The binder covered a stretch of β-sheet and its neighboring loops on the iron-sulfur cluster assembly protein CyaY from Thioalkalivibrio sulfidiphilus. The strands presented a largely hydrophobic patch with a lysine at its edge, while the loops carried both acidic and basic side chains.

Target sequence: MADISFSLHAEQTLESLLERMSEFDALADLDMDIIDGVLTLEFDDGGKLILNRQEAASQIWLASPEGPAHFGYDADRDAWLNDRTGESLTDTLNRVLSAGCGETIRL

The binder was an antibody Fv. Its residues are marked HC (heavy chain) or LC (light chain) and numbered sequentially along each chain.

Starting design: VH: QVQLQQSGPRLVRPSQTLSLTCAISGDSVTNKLVAWSWIRQSPSRGLEWLGRTYYFVEWWNEYAVSVKSRITVNPDTSRNQFTLQLNSVTPEDTALYYCARQNTEGKDEYIGYWGQGTLVTVSS VL: QSALTQPASVSGSPGQSITISCTGTSSDVRSIDKVTWYQQHPDKAPKVLLYYVNTRASGVSSRFSGSKSGNTASLTISGLQAEDQADYHCSSDLGGGRTVFGGGTKLTVL

Predicted starting complex, target first:
Amino acid sequence: MADISFSLHAEQTLESLLERMSEFDALADLDMDIIDGVLTLEFDDGGKLILNRQEAASQIWLASPEGPAHFGYDADRDAWLNDRTGESLTDTLNRVLSAGCGETIRL
Amino acid sequence: QVQLQQSGPRLVRPSQTLSLTCAISGDSVTNKLVAWSWIRQSPSRGLEWLGRTYYFVEWWNEYAVSVKSRITVNPDTSRNQFTLQLNSVTPEDTALYYCARQNTEGKDEYIGYWGQGTLVTVSS
Amino acid sequence: QSALTQPASVSGSPGQSITISCTGTSSDVRSIDKVTWYQQHPDKAPKVLLYYVNTRASGVSSRFSGSKSGNTASLTISGLQAEDQADYHCSSDLGGGRTVFGGGTKLTVL
């Protein structure tokens, strides 16, 4: 039950993020894609952003220039939240993407 | 239990490369929940985190700014080890060097397993 | 030097309580919420005592406790014992996946 809901929800989240990122001119020419459920993006300076599902933990895991972070879904807030800091995945990505491309990104 | 065994030379001449190896038993260098780190200690600077490697989809590295231009930390999955290379050493690099397993999962972010330490002297 | 400042030394008598401070000295001090404390006896590697400010590692006595106020984290050792004589280090996350240590504090039990 929960695993089916998690897997679909996580996949939809990654696909939605890729689509929304593609709408920004600053990001549109970057090498970004989802392959085998792994979202990857490479910035012009060689920095990377990778998002993947971690089924056993029911989390989305991020590696970026800020280091690793793990996000669990909180139904009450309708958000993926960092399990250490409580920051949302969207807020984290806005910061990482803005730093990486040099322009303000707000997904 | 997890154990870290260090090896490498104790004396290195200035301008050469310092190379150390850390062998892992009781865990895998590809463990996704941890990072594999190098730390050094000297009387003048205390403990100094140098850098780490970890596996997430592919291999990642993070290095301290003070050594970023000279340091490389590499995994060796076939031998279940990881290595430190520090280029262009000076006497300022004389220190006791530790390898370590650094927990990166959630609230359990600390360096829980340390090697025995290797005192490296950089001298002419 | 370090983004985390500790006193160079502290001392106390058996049975007393002592506190060791760890103060952030830069805008990166936000990471004080993730402070880890290590104990190091002579000729030994450091051993974790507390992480995430006040969580005791497995097997660590309740005599060791941690707290935070503003940009300063504190390690308190109550009921001081001779074996508590050691070096104590704090560490935190400096951003970008990097760790920083404080300068260390030598505790002498008199």

Every structure and binding outcome here came from computation, and none from experiment.

At the start, HC F56, V57, E58 and W60 of CDR-H2 lay across the sheet around target I50, and HC L33 rested against target W61. HC E109 and LC D93 formed salt bridges with target R84 in a loop, with LC K34 alongside. Each variant was made from, and compared with, the best design so far.

## Variant 1: HC E105W

HC E105W gave slightly higher predicted affinity. The glutamate in CDR-H3 had only grazed target H70, whereas the tryptophan lay against target A56, A57 and W61. Covering these nonpolar side chains with an indole ring may have supplied the small gain. The mutation was carried forward.

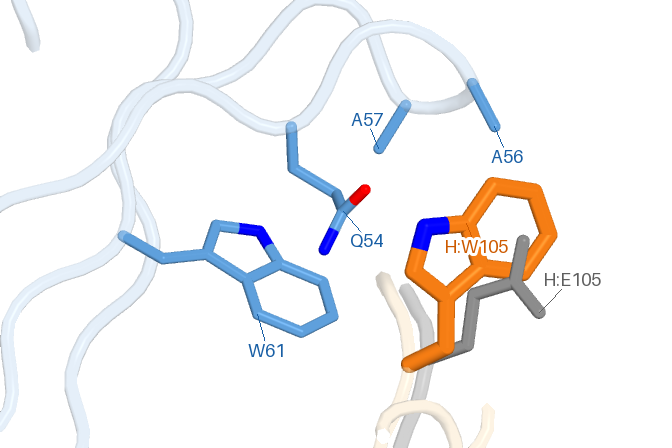
HC E105W near target Q54, A56, A57 and W61, with the old side chain in gray (overlaid on the new pose), the new one in orange and target residues in blue. Dashes in these pictures mark polar contacts in a single prediction; a bond that most other predictions lack is treated as absent in the text.

## Variant 2: LC G95D

With LC G95D, the design was expected to be a weaker binder. This CDR-L3 glycine had made no consistent contact with the target, and the variant could not be placed reliably, so contacts did not explain the loss. Glycine stayed.

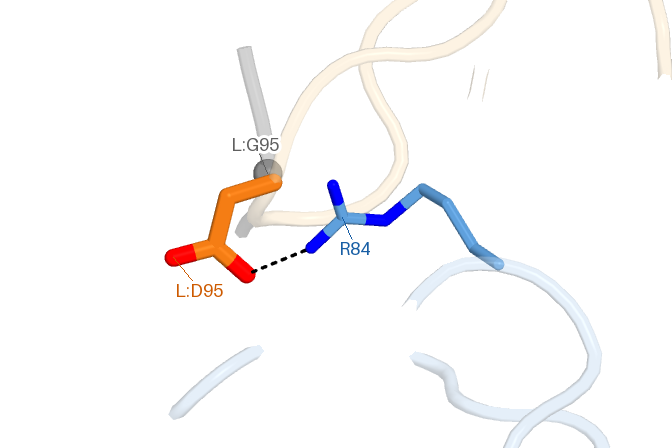
LC G95D, shown with target R84.

## Variant 3: HC W105G

HC W105G lowered predicted affinity. It removed the ring that had covered target A56, A57 and W61, and no dependable binding arrangement emerged. Losing that surface may have mattered in this background, and the tryptophan was retained.

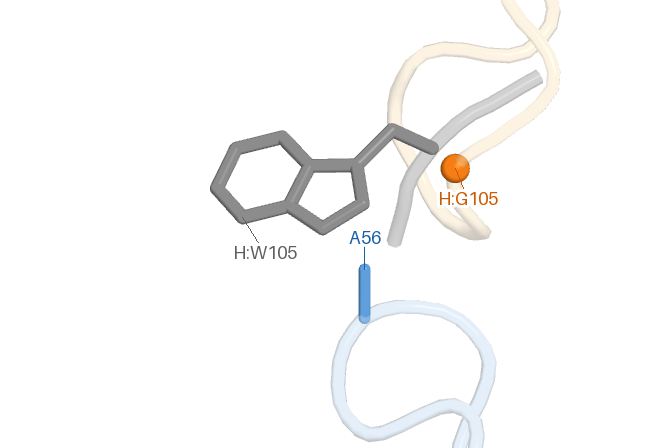
HC W105G near target A56, with the old binder overlaid on the new pose.

## Variant 4: HC F56Y

After HC F56Y, predicted affinity was far lower. The phenylalanine had sat on the sheet among target I50, N52, W61 and A63. Tyrosine adds only a hydroxyl, but in a snug site that group needs both room and a hydrogen-bond partner. It may have lacked one or both, although the variant's placement was too uncertain to tell. Phenylalanine was kept.

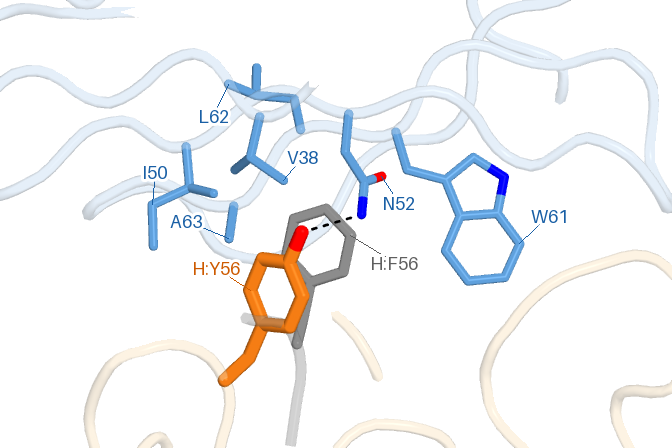
HC F56Y among target V38, I50, N52, W61, L62 and A63.

## Variant 5: HC E58F

HC E58F was expected to make a much weaker binder. The glutamate had leaned on target K48 and I50 and formed a salt bridge with the lysine. The variant had no reliable modelled position, but phenylalanine cannot pair with a charge in that way, so losing the bridge was a plausible cause. The mutation was dropped.

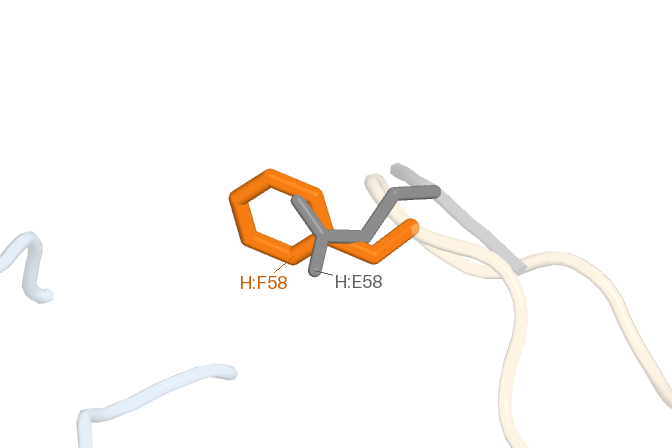
HC E58F, with the old binder overlaid on the new pose and no target residue near enough to draw.

## Variant 6: HC K32Q

HC K32Q raised predicted affinity. The CDR-H1 lysine had only brushed target Q54 and W61, and the glutamine made similarly faint contact with W61. The change removed a positive charge at the rim of the interface, but such light contacts offered no clear reason for the gain. It joined HC E105W in the best design so far.

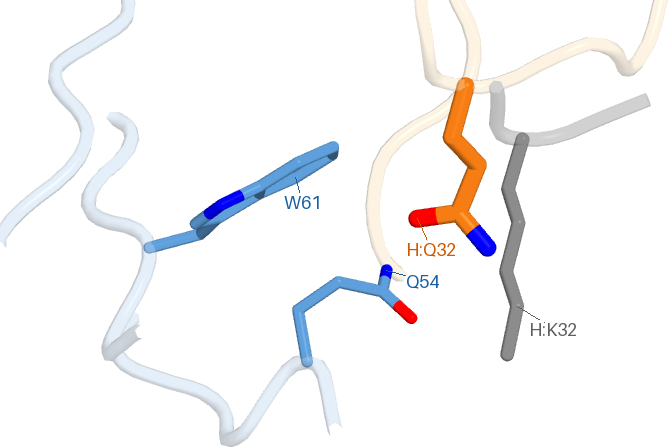
HC K32Q beside target Q54 and W61.

## Variant 7: HC W105E

HC W105E, a return to the starting residue, left predicted affinity lower. The tryptophan's contacts with target A57 and W61 gave way to a glancing touch on target H70, and LC D93 lost its salt bridge to target R84. Either loss could have contributed, and tryptophan remained.

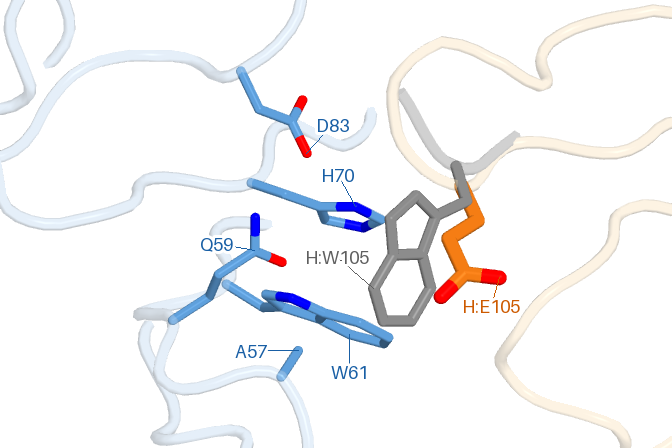
HC W105E with target A57, Q59, W61, H70 and D83.

## Variant 8: HC E109D

Predicted affinity was about the same with HC E109D. The shorter acid in CDR-H3 preserved the salt bridge to target R84. Elsewhere, HC Q32 settled against target W61, HC W105 reached target Q59, and the HC T104 backbone hydrogen-bonded to R84. However, LC K34 lost its packing against that arginine and LC D93 its salt bridge. The shifts may have cancelled out, and glutamate was kept.

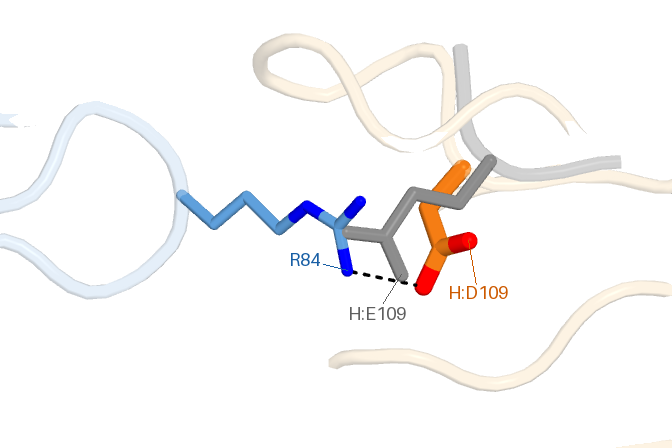
HC E109D next to target R84.

## Variant 9: HC V57W

The HC V57W variant was expected to be a weaker binder. Valine had touched target V38, I50 and N52, while the much larger tryptophan met only V38 and I50. HC F56 also lost target L62, and HC W105 lost target A57. New contacts, from HC L33 to target Q54 and from LC K34 to target D83, apparently did not compensate. The bulk may have disturbed how CDR-H2 sat on the sheet, and valine stayed.

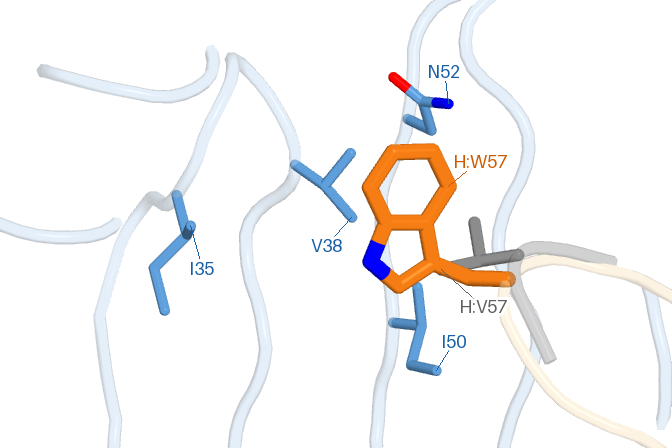
HC V57W with target I35, V38, I50 and N52.

## Variant 10: LC K34F

LC K34F made predicted affinity far higher. The CDR-L1 lysine had lain against target R84, holding like charges close together. Phenylalanine maintained contact with R84 and extended it to target T85. The gain probably reflected relief of that repulsion, together with a flat aromatic surface well suited to an arginine neighbor. The mutation was carried forward.

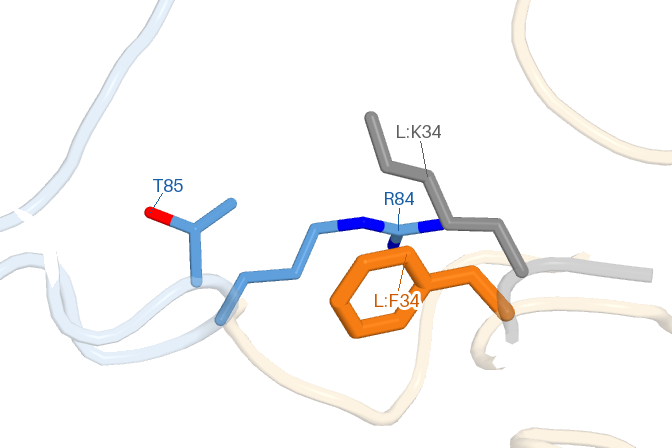
LC K34F beside target R84 and T85.

## Variant 11: LC G96Y

LC G96Y left predicted affinity essentially unchanged. A hydrogen bond between the backbones of the glycine and target E66 was replaced by tyrosine packing against that residue. LC G97 also lost its backbone bond to E66, and LC F34 slipped off target T85. The added surface seemed only to offset these losses, and the mutation was not adopted.

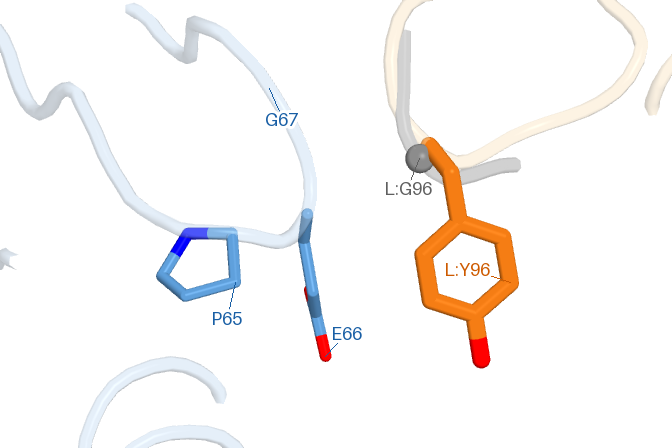
LC G96Y along target P65, E66 and G67.

## Variant 12: HC W105E

When HC W105E was tried with LC F34 present, predicted affinity held roughly level. The glutamate gave up the tryptophan's contacts with target A57 and W61 and found no lasting partner. Meanwhile, HC Q32 gained a hydrogen bond to target Q54, and LC D93 came to rest against target R84. Only LC K34F separated this background from that of variant 7, suggesting that it had made the tryptophan less important. The best design so far still carried HC W105.

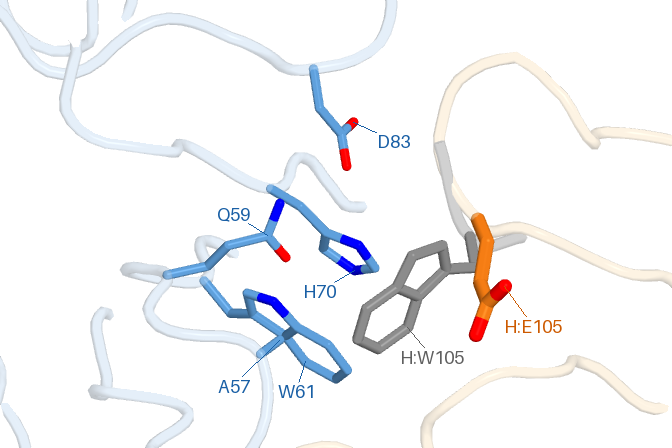
HC W105E, shown with target A57, Q59, W61, H70 and D83.

## Variant 13: HC W60F

With HC W60F, a far weaker binder was expected. Tryptophan had spanned target K48, I50, A63 and S64, and the smaller ring no longer reached K48. HC L33 also lost target W61, HC V57 lost target V38, and LC F34 lost target T85. Although CDR-H3 gained contacts with target Q54, A56 and H70, the scattered losses suggested that the full indole helped seat the whole Fv. Tryptophan was retained.

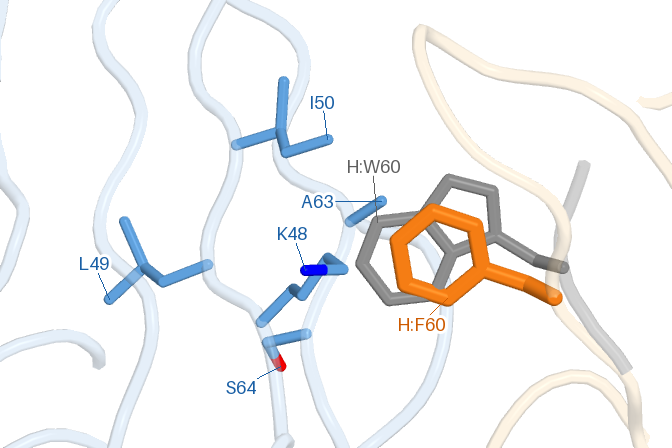
HC W60F against target K48, L49, I50, A63 and S64.

## Variant 14: HC V57M

HC V57M resulted in lower predicted affinity. Methionine kept the contacts with target V38 and I50 and added N52, while LC R30 gained a hydrogen bond to the backbone of target T85. HC L33, however, parted from target W61. Taken with the tryptophan variant, this suggested that compact valine fitted the site better than larger hydrophobic residues. Valine again stayed.

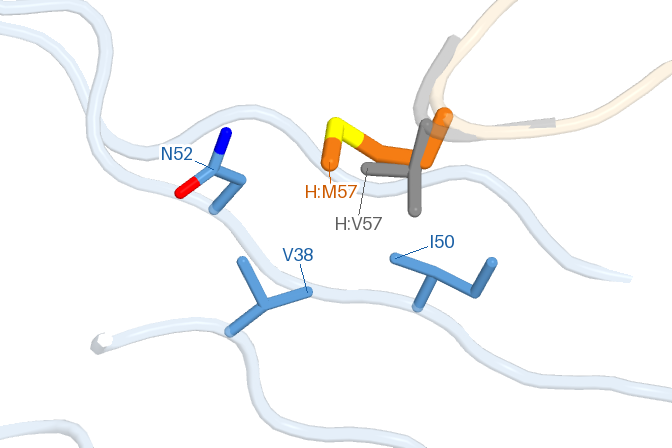
HC V57M near target V38, I50 and N52.

## Variant 15: LC G97T

For LC G97T, predicted affinity was probably lower. Glycine's backbone had hydrogen-bonded to that of target E66, whereas threonine lay against target G67 and P68. New hydrogen bonds linked HC W105 to target D83 and the LC G96 backbone to target R84, but positively charged LC R30 also drew near that arginine. This repulsion and the lost bond may have outweighed the gains, and glycine was kept.

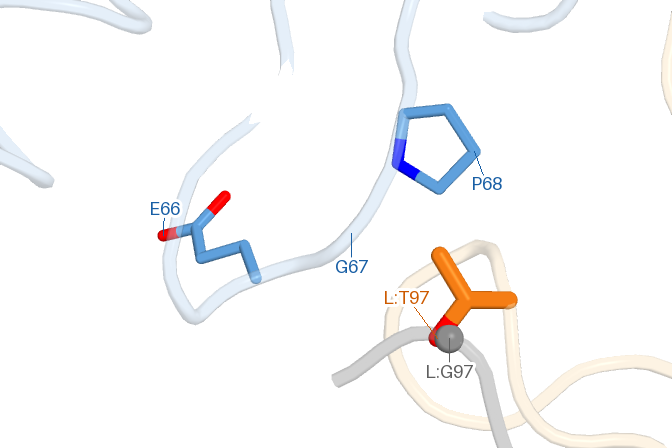
LC G97T beside target E66, G67 and P68.

## Variant 16: HC W105G

HC W105G, now made alongside HC Q32 and LC F34, gave higher predicted affinity. The ring's contacts with target A57 and W61 disappeared, but the glycine formed a main-chain hydrogen bond with target H70, and LC Y52 bonded to the backbone of target R84. The same mutation had been unfavorable in variant 3. With the intervening changes in place, CDR-H3 could perhaps afford to trade packing for a closer backbone approach. Glycine was carried forward.

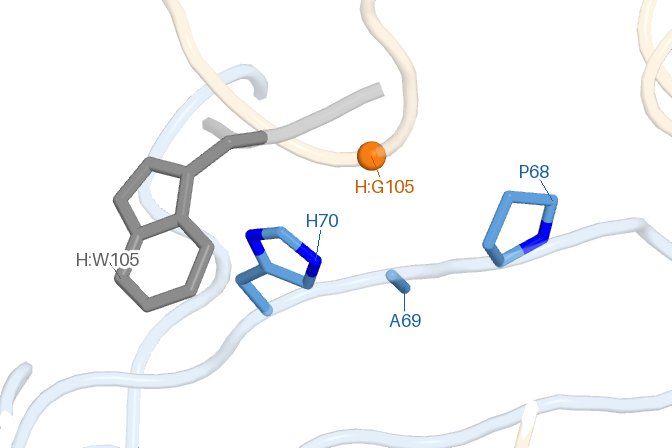
HC W105G near target P68, A69 and H70, with the old binder overlaid on the new pose.

## Variant 17: HC L33Y

HC L33Y was expected to yield a stronger binder. Both leucine and tyrosine rested against target W61, and an aromatic ring may have matched that flat indole better. The gain came even though HC G105 lost its hydrogen bond to target H70, so that bond was apparently dispensable. The mutation was kept.

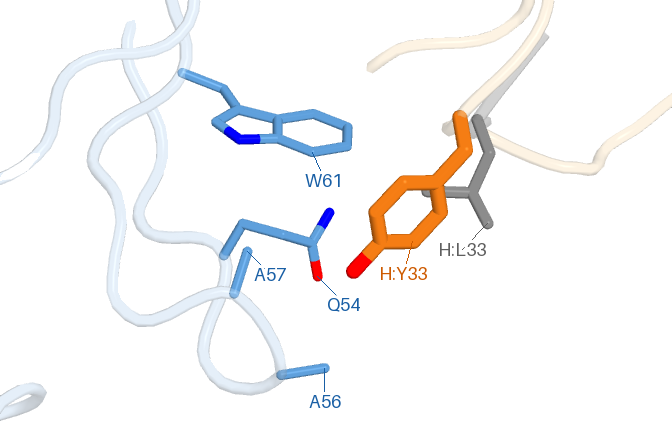
HC L33Y with target Q54, A56, A57 and W61.

## The best design overall

Variant 17 ranked highest, carrying HC K32Q/L33Y/E105G and LC K34F relative to the start. Its predicted affinity was far higher than the starting design's, and its interface was modelled with confidence.

Final design: VH: QVQLQQSGPRLVRPSQTLSLTCAISGDSVTNQYVAWSWIRQSPSRGLEWLGRTYYFVEWWNEYAVSVKSRITVNPDTSRNQFTLQLNSVTPEDTALYYCARQNTGGKDEYIGYWGQGTLVTVSS VL: QSALTQPASVSGSPGQSITISCTGTSSDVRSIDFVTWYQQHPDKAPKVLLYYVNTRASGVSSRFSGSKSGNTASLTISGLQAEDQADYHCSSDLGGGRTVFGGGTKLTVL

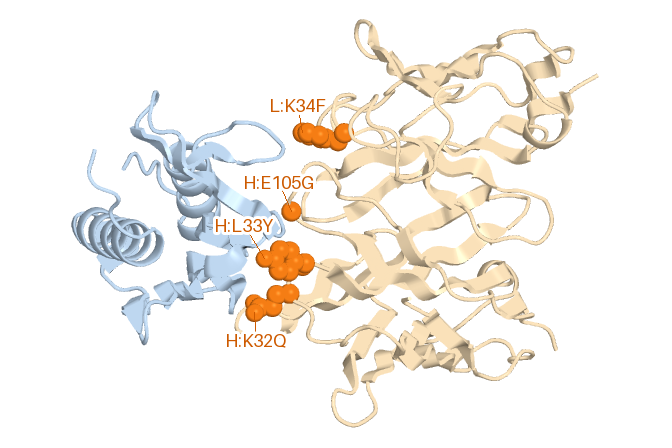
The final complex, with the target in pale blue, the binder in pale orange and the side chains that differ from the start as orange spheres.

## What this target wants from a binder

On the sheet, the predictions favored a closely fitted CDR-H2: phenylalanine at HC 56 among target I50, W61 and A63, compact valine at HC 57 against target V38, glutamate at HC 58 paired with target K48, and tryptophan at HC 60. Adding a hydroxyl at HC 56, enlarging HC 57, replacing the HC 58 acid with an aromatic ring and shrinking HC 60 each lowered predicted affinity. Beside target W61, tyrosine was preferred at HC 33 and neutral glutamine at HC 32.

Around target R84, the predictions favored an aromatic ring at LC 34 and argued against nearby positive charge. Acids at HC 109 and LC 93 supplied salt bridges, with either glutamate or aspartate tolerated at HC 109. Glycine remained the preferred residue at LC 95 and probably at LC 97, whose backbone met target E66, while LC 96 accepted tyrosine without benefit.

At HC 105, the preference depended on the rest of the binder, with tryptophan favored early and glycine once HC Q32 and LC F34 were present. The predictions therefore supported revisiting such a position after other parts of the interface had changed.